# Mutating a nanobody against an Alteromonadaceae HPt domain protein

The target is an HPt domain-containing protein from Alteromonadaceae: MNDFPVLDKETALSRLANNHSLYNKVLVMFTEQAGEMLTMLEALPQDQIADQHLALHSLKGSAGEVGATRLFYTLQQIDQTLKTAPEHVTADQIEDVIAEIRRILNITAPGNPAA

The starting nanobody, numbered sequentially like the target: DVQLVESGGGLVNPGGSLRLSCAASGRTLGFFISGWFRQAPGKEREFVVAITGRGRTKDAVSLEGRFTISRDNAKNTVYLQINSLRPEDTAVYYCASSNNLLAFFTGRPEDWAYWGQGTLVTVSS

In silico complex, binder last:
Amino acid sequence: MNDFPVLDKETALSRLANNHSLYNKVLVMFTEQAGEMLTMLEALPQDQIADQHLALHSLKGSAGEVGATRLFYTLQQIDQTLKTAPEHVTADQIEDVIAEIRRILNITAPGNPAA
Amino acid sequence: DVQLVESGGGLVNPGGSLRLSCAASGRTLGFFISGWFRQAPGKEREFVVAITGRGRTKDAVSLEGRFTISRDNAKNTVYLQINSLRPEDTAVYYCASSNNLLAFFTGRPEDWAYWGQGTLVTVSS
């Protein structure tokens, strides 16, 4: 998990035939979605996380599309817990998602060369 | 996981208007990309319009703005308003959904995960 890059842009671009313009449009939408998730997770009591399963699942898909690989696998873990045993979601899983969202938003912030 | 049911198809005169509905079972569509495709007899399924969870829309340029998508999250329903109907608009119209942001930009059917059964729109010639 922690061995994955925060952003594997080259792999994501290759799936798009190196279309930088399209990738950047998708990335902008992803960062908006991730920011909304961050705000929600920081405000939401832990016992209401199961109500947000579809939103978390959607963000996992978007993370995969842009190459946010660390976030993708972090979301995959909580997505699987919510699917099979939602009462087993832990505060650590939620904090891991929050931390990885912050990491990807920082690296993709306007003016960051890695973006 | 998401079931989509279209309704509102039927026979209309040229120049008329029609509103199609797509009801989702279960949880809200507000987190997914929603869209409409159509398939005329003997043709491939083609992109019509899409809407994001944030309300951004995109339509196929060839349709000249005659097709408008909207969403009512409280009713978990997506709509397609079709104006100035022409005989060449005759097709089965499909509601579709995707958790893949690329689907919004490409309009390719293979980027869309969930599909309704379709509703037939016939424009008399």
């Amino acid at each position: 998990m922690n061995d994955f890059p925060v952003l594997d842009k080259e792999t994501a671009l290759s799936r798009l035939a190196n279309n930088h313009s399209l990738y950047n449009k998708v990335l902008v939408m992803f960062t908006e979605q991730a920011g909304e998730m961050l705000t929600m997770l920081e405000a939401l009591p832990q016992d209401q996380i199961a109500d947000q399963h579809l939103a978390l699942h959607s963000l996992k898909g978007s993370a995969g599309e842009v190459g946010a690989t660390r976030l993708f696998y972090t979301l995959q873990q909580i997505d699987q817990t919510l699917k099979t045993a939602p009462e087993h979601v832990t505060a650590d899983q939620i904090e891991d998602v929050i931390a990885e969202i912050r990491r990807i938003l920082n690296i993709t912030a306007p003016g960051n060369p890695a973006a | 996981d998401v079931q989509l049911v279209e309704s509102g198809g039927g026979l209309v005169n040229p120049g008329g208007s029609l509103r199609l509905s797509c009801a989702a079972s279960g949880r809200t569509l507000g987190f997914f990309i929603s869209g409409w495709f159509r398939q005329a007899p003997g043709k491939e399924r083609e992109f019509v319009v899409a809407i994001t969870g944030r309300g951004r829309t995109k339509d196929a340029v060839s349709l000249e703005g005659r097709f408008t998508i909207s969403r009512d999250n409280a009713k978990n329903t997506v709509y397609l308003q079709i104006n100035s109907l022409r005989p060449e608009d005759t097709a089965v119209y499909y509601c579709a959904s995707s958790n893949n942001l690329l689907a919004f930009f490409t309009g390719r059917p293979e980027d869309w995960a969930y599909w309704g059964q379709g509703t037939l729109v016939t424009v008399s010639s």

All structures and binding effects here are computed by a model, not measured.

## Trial 1

The binder takes four mutations: R to K at position 27, R to K at 56, L to P at 102 and F to L at 104. The prediction places this variant far below the incumbent, the starting design.

In the incumbent, R56 forms a salt bridge with the target's E32, L102 rests against target L16 and L22, and F104 against target M29, while R27 has no stable contact. The variant cannot be placed reliably, and no single mutation can be blamed.

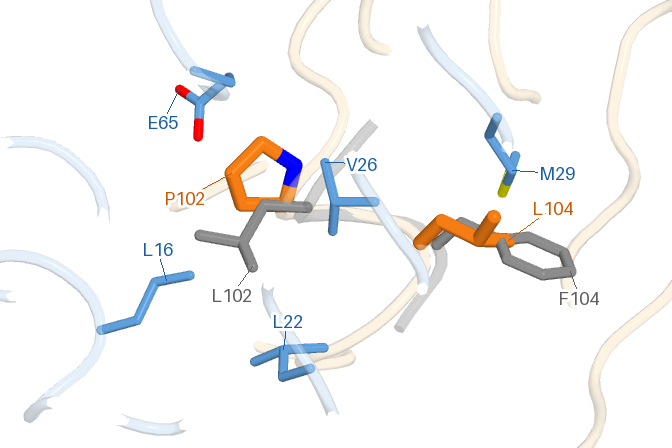
L to P at 102 and F to L at 104, overlaid on the earlier pose near target L16, L22, M29 and E65, with old side chains gray, new ones orange and target residues blue. In every panel, a dashed line is a polar contact in that particular model; the discussion ignores those that don't recur across predictions.

## Trial 2

T to G at position 52, in CDR2, brings a predicted gain in affinity and becomes the incumbent.

The threonine sits against the target's M29, which glycine only grazes. The binder's R54 also loses its salt bridge to target E32 and its packing against E36. These losses do not explain a gain, though removing the side chain may give neighboring residues room to settle.

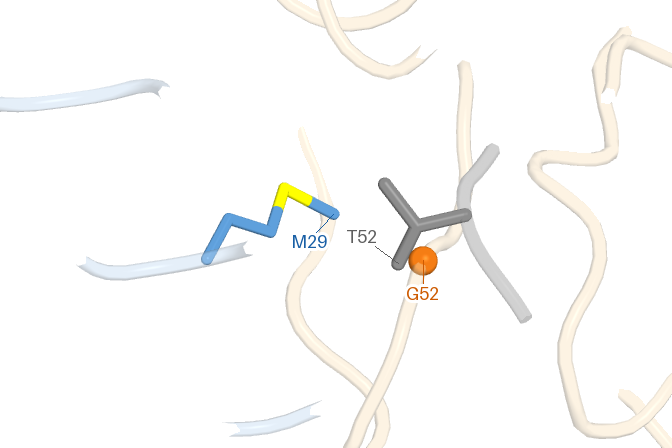
T to G at position 52, beside target M29.

## Trial 3

Introduced into CDR3, N to R at position 100 improves predicted binding and is carried forward.

The asparagine lies against the target's E65. Arginine makes only glancing contact there, and the binder's N99 comes off target S58. A positive charge near a glutamate could help, but no salt bridge appears, so that remains a guess.

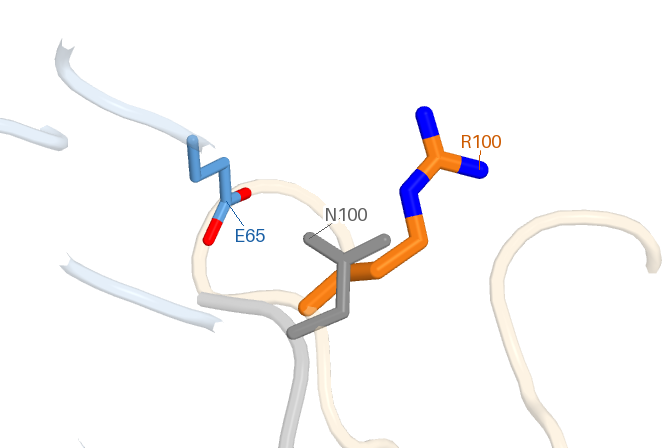
N to R at position 100, beside target E65.

## Trial 4

L to I at position 102, in CDR3, has a roughly neutral influence on predicted binding, and the incumbent stays.

Both residues make a backbone hydrogen bond to the target's E65. Isoleucine adds packing against target L22 and E65, and the binder's N99 returns to target S58, without a clear benefit. Either isomer seems to fit.

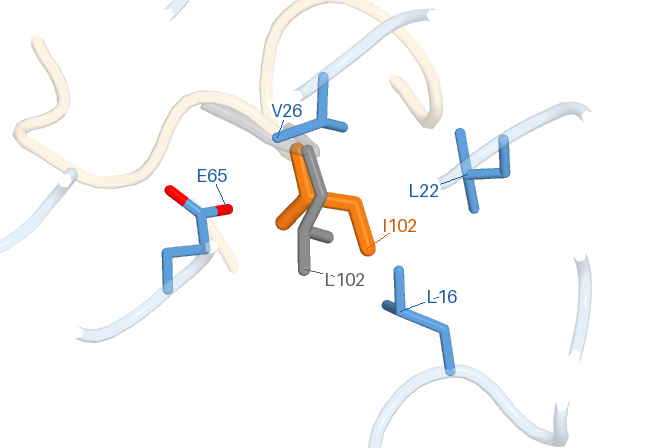
L to I at position 102, with target L16, L22, V26 and E65.

## Trial 5

For R to H at position 27, G to L at 30, R to P at 56 and L to A at 101 together, the model expects binding to fall sharply.

The binder's L101 reaches across target V26, M29, F30 and S62. Alanine keeps only M29 and the backbone hydrogen bond to E65. Proline at 56 gives up the salt bridge to target E32, and the pose shifts, with H27 meeting target L54 and L30 brushing target E36. Lost hydrophobic burial and lost charge pairing are both plausible causes.

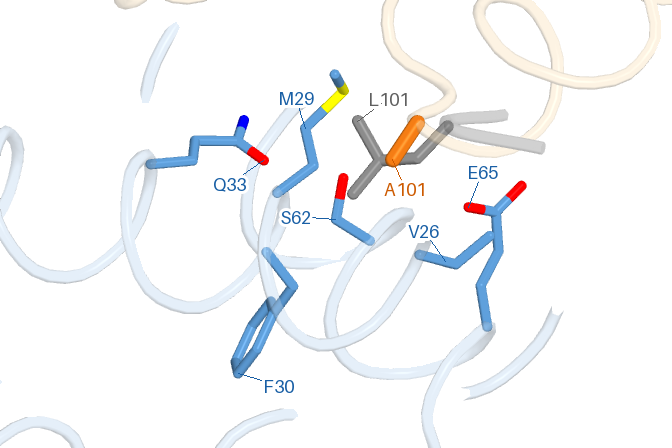
L to A at position 101, with target V26, M29, F30 and S62.

## Trial 6

Swapping L to P at position 102 is predicted to leave a much weaker binder.

Proline packs against target L16, V26 and E65, but it has no amide hydrogen to donate. The backbone hydrogen bonds from binder positions 102 and 101 to target E65 both disappear, and the binder's F32 leaves target M29 and Q33. New contacts from binder F31 and R54 do not compensate, which suggests that the backbone's hold on E65 matters more than extra packing.

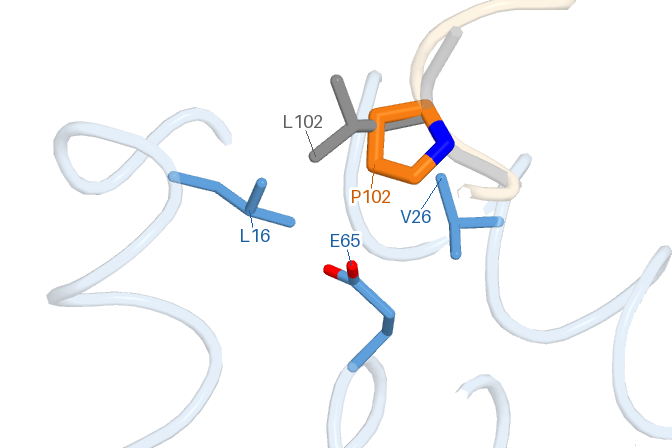
L to P at position 102, with target L16, V26 and E65.

## Trial 7

The mutations are L to I at position 29, I to V at 33, R to L at 56 and L to R at 101. The model ranks the set far below the incumbent.

No dependable pose emerges. In the incumbent, I33 touches target M29, R56 pairs with target E32, and L29 has no lasting contact. Arginine at 101 would push a charge into the largely nonpolar patch that leucine covers, a likely problem that this trial does not isolate.

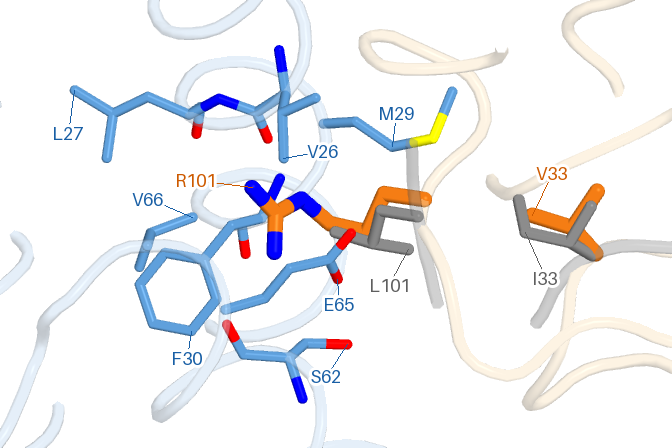
L to R at 101 and I to V at 33, overlaid on the earlier pose near target V26, M29, F30 and S62.

## Trial 8

With L to V at position 29, L to R at 101, and F to Y at both 104 and 105, predicted affinity declines steeply.

Again the model cannot settle on a pose. The binder's F104 normally lies on target M29, and F105 covers target L22, K25, V26 and M29. The tyrosines would bring hydroxyls to this greasy surface, but arginine at 101, shared with the previous trial, could be responsible on its own.

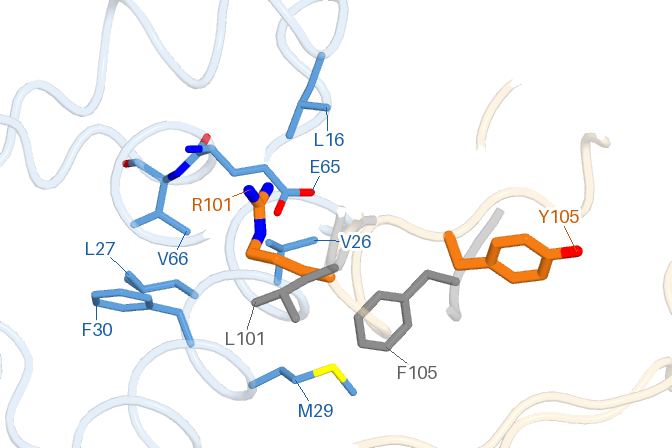
L to R at 101 and F to Y at 105, overlaid on the earlier pose near target V26, M29 and F30.

## Trial 9

Introduced into CDR1, T to A at position 28 has little effect on predicted binding and is not kept.

Threonine just brushes the target's L54, and alanine makes no consistent contact. Such a light touch apparently contributes little.

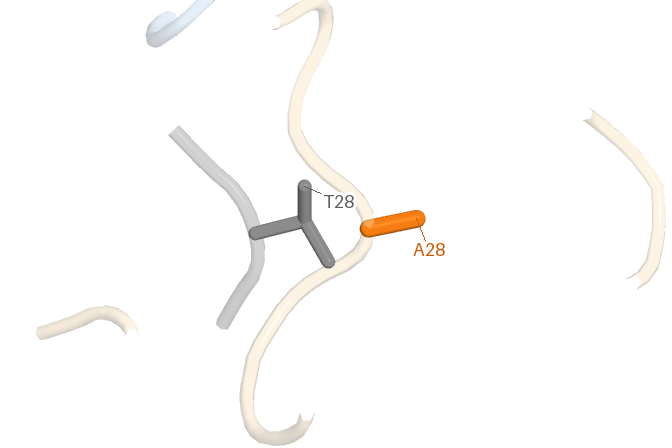
T to A at position 28, with the old binder overlaid on the new pose and no target residue close enough to draw.

## Trial 10

L to F at position 101 disfavors binding in the prediction.

The ring retains target M29, F30 and S62, and the backbone still bonds to E65, but contact with V26 is traded for Q33. The binder's F32 loses target M29 and Q33, while F31 and R54 pick up contacts elsewhere. Hydrophobicity alone seems insufficient here: a bulky, flat ring probably fits less well than a branched aliphatic chain.

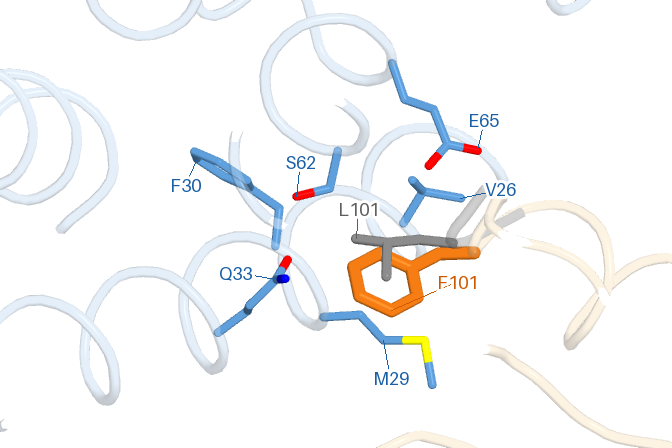
L to F at position 101, with target V26, M29, F30, Q33 and S62.

## Trial 11

For G to S at position 30, R to S at 100, L to I at 102 and F to L at 105, the model expects binding to hold about steady. The incumbent stays.

The pose shifts. S30 loses glycine's faint contacts with target L54 and S58, S100 hydrogen bonds to target E65, and I102 packs against target L16 and E65 without the backbone bond. L105 covers the same four target residues as phenylalanine. In this combination, at least, neither a charge at 100 nor a ring at 105 is essential.

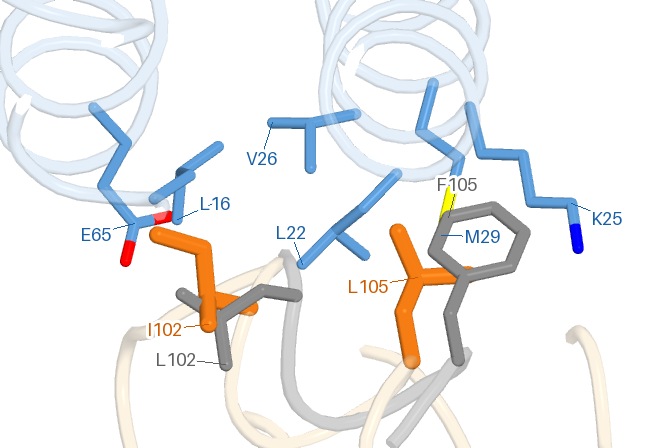
F to L at 105 and L to I at 102, with target L16, L22, K25, V26, M29 and E65.

## Trial 12

Swapping F to G at position 105 should, by the model's estimate, weaken the binder greatly.

Glycine removes the whole side chain that covers target L22, K25, V26 and M29, and no reliable pose remains. This lone mutation points to 105 as an anchor, though added loop flexibility may contribute too.

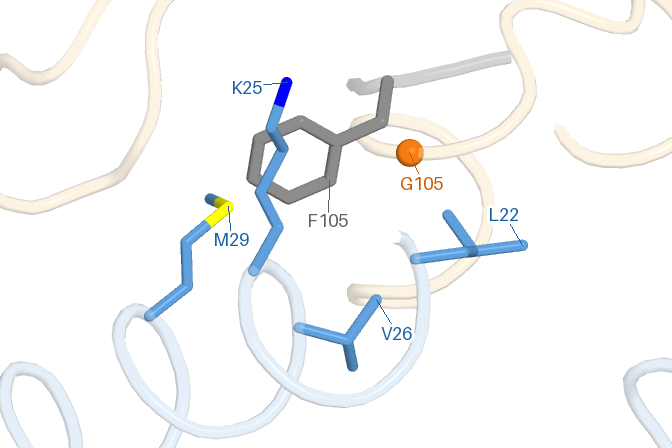
F to G at position 105, with target L22, K25, V26 and M29.

## Trial 13

This trial combines R to K at position 27, N to Y at 99, R to I at 100 and L to P at 101. The prediction puts it far beneath the incumbent.

The variant has no trustworthy pose. The binder's R27 has no regular contact to lose, and N99 and R100 only skim target E65. Proline at 101 is the natural suspect, since it would remove both leucine's reach and the backbone amide available to E65, but the other mutations cannot be cleared.

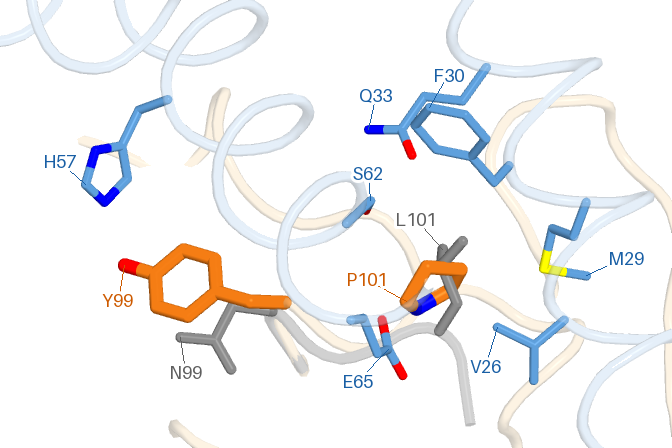
L to P at 101 and N to Y at 99, overlaid on the earlier pose near target M29, F30, S62 and E65.

## Trial 14

F to M at position 105 gives a large drop in predicted affinity.

The model no longer places the binder with confidence. Methionine is hydrophobic, yet it is slender and flexible. The surface around target L22 and V26 may need a broader, firmer shape, such as a ring or leucine's fork.

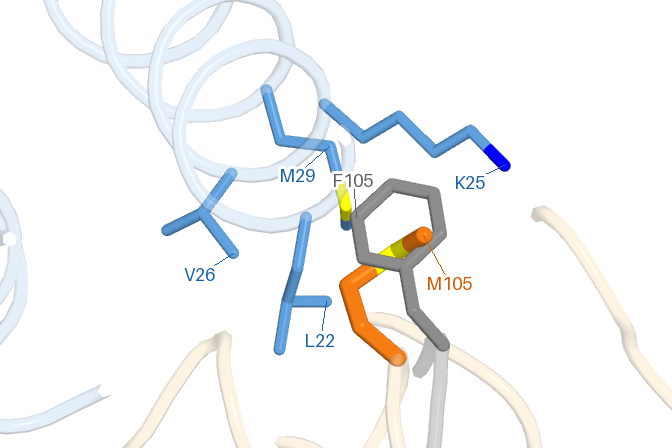
F to M at position 105, with target L22, K25, V26 and M29.

## Trial 15

When introduced, R to K at position 100 leaves predicted binding about unchanged, so arginine stays.

Lysine, like arginine, makes only slight contact with the target's E65. Nothing here seems to depend on arginine's particular geometry.

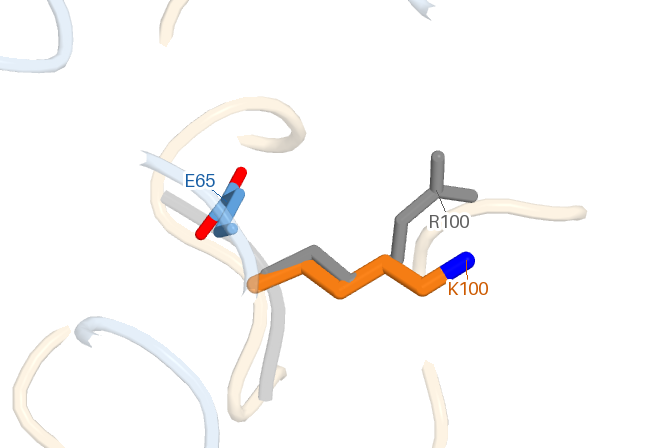
R to K at position 100, beside target E65.

## Trial 16

F to W at position 105 is close to neutral for modelled binding and is not adopted.

Tryptophan keeps target L22, K25 and M29 but loses V26. The binder's R54 gains a salt bridge to target E36, and R56 meets target M29 as F32 leaves it. The site appears to accept a larger ring without rewarding it.

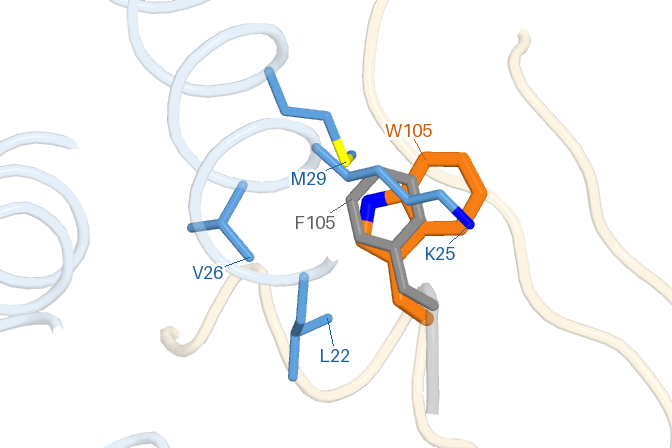
F to W at position 105, with target L22, K25, V26 and M29.

## Trial 17

For F to R at position 105, the model expects binding to plunge.

No convincing pose survives. Arginine would put a flexible, positively charged chain on the hydrophobic patch that phenylalanine covers, right beside the target's positive K25. Both shape and charge probably work against it.

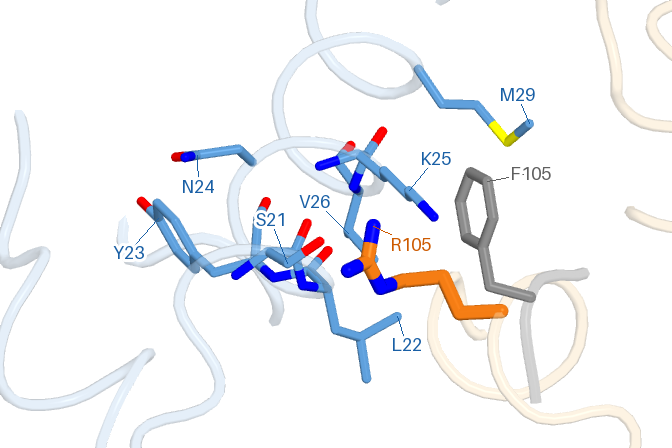
F to R at position 105, overlaid on the earlier pose near target L22, K25, V26 and M29.

## Trial 18

Swapping R to L at position 100, L to I at both 101 and 102, and A to D at 113 is predicted to make a stronger binder. All four enter the incumbent.

L100 packs against the target's E65, which arginine only skimmed. I101 preserves all of leucine's contacts, I102 adds target L22, and both keep their backbone bonds to E65. D113, like the alanine, has no stable contact. The binder's T28 and N99 settle against target L54 and S58, respectively. Snugger CDR3 packing is a reasonable reading, but no one mutation earns the credit, and isoleucine at 102 was neutral alone.

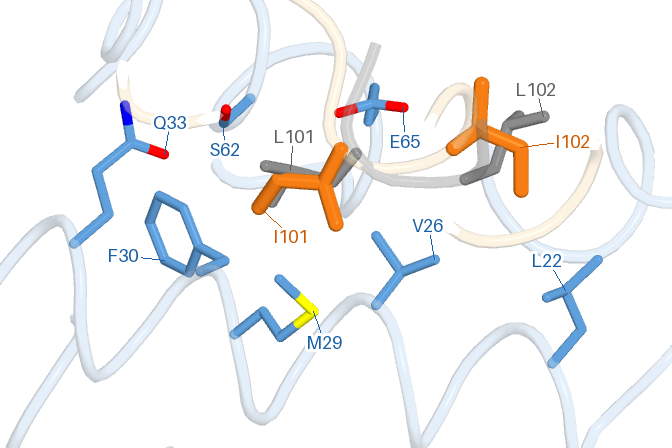
L to I at positions 101 and 102, with target L22, V26, M29, F30, S62 and E65.

## Trial 19

L to I at position 29, in CDR1, ranks below the incumbent in predicted binding and is dropped.

Leucine lightly touches target D51, Q52, L54 and A55, whereas isoleucine holds no contact. The binder's V2 and T28 leave target L54, F32 leaves target M29, and F31 takes up target Q33, E36 and M37. Branching nearer the backbone may reshape the loop.

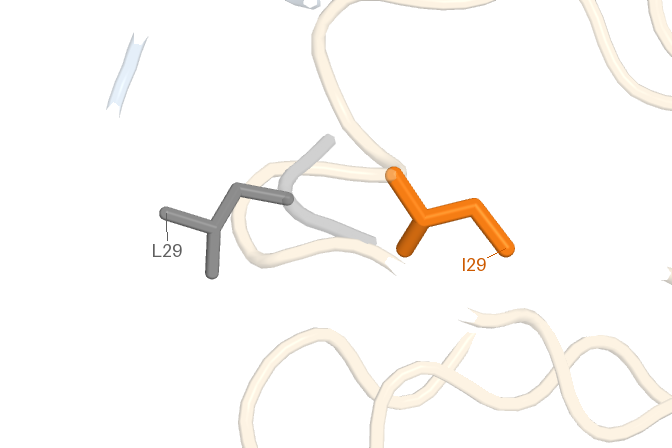
L to I at position 29, with the old binder overlaid on the new pose and no target residue close enough to draw.

## What this target wants

The best design comes from trial 18: DVQLVESGGGLVNPGGSLRLSCAASGRTLGFFISGWFRQAPGKEREFVVAIGGRGRTKDAVSLEGRFTISRDNAKNTVYLQINSLRPEDTAVYYCASSNLIIAFFTGRPEDWDYWGQGTLVTVSS

It carries T to G at position 52, N to L at 100, L to I at 101 and 102, and A to D at 113. Its predicted binding is far better than at the start, and the model is confident of its interface.

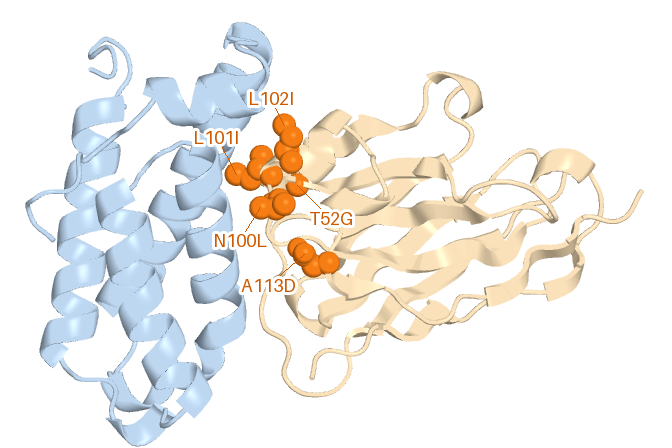
The final complex, with the target pale blue, the binder pale orange and side chains that differ from the start as orange spheres.

The predictions favor a hydrophobic CDR3 laid over the target's helices. Binder position 101 wants leucine or isoleucine against target V26, M29, F30 and S62. Position 102 takes either too, and the backbones of both bond to target E65 in the best design. Position 105 wants a broad hydrophobic group on target L22, K25, V26 and M29: phenylalanine or tryptophan, with leucine tolerated in one combination. Position 100 is more permissive.

Around this core, binder F32 and F104 lie on target M29, R54 and R56 form salt bridges with target E32, and V2 and T28 touch target L54, although none is shown individually to be essential. The model prefers glycine to threonine at binder position 52, and leucine to isoleucine at 29.

The predictions argue against proline at 102, phenylalanine at 101, and glycine, methionine or arginine at 105. Alanine, arginine and proline at 101 also look risky, though they appear only alongside other mutations.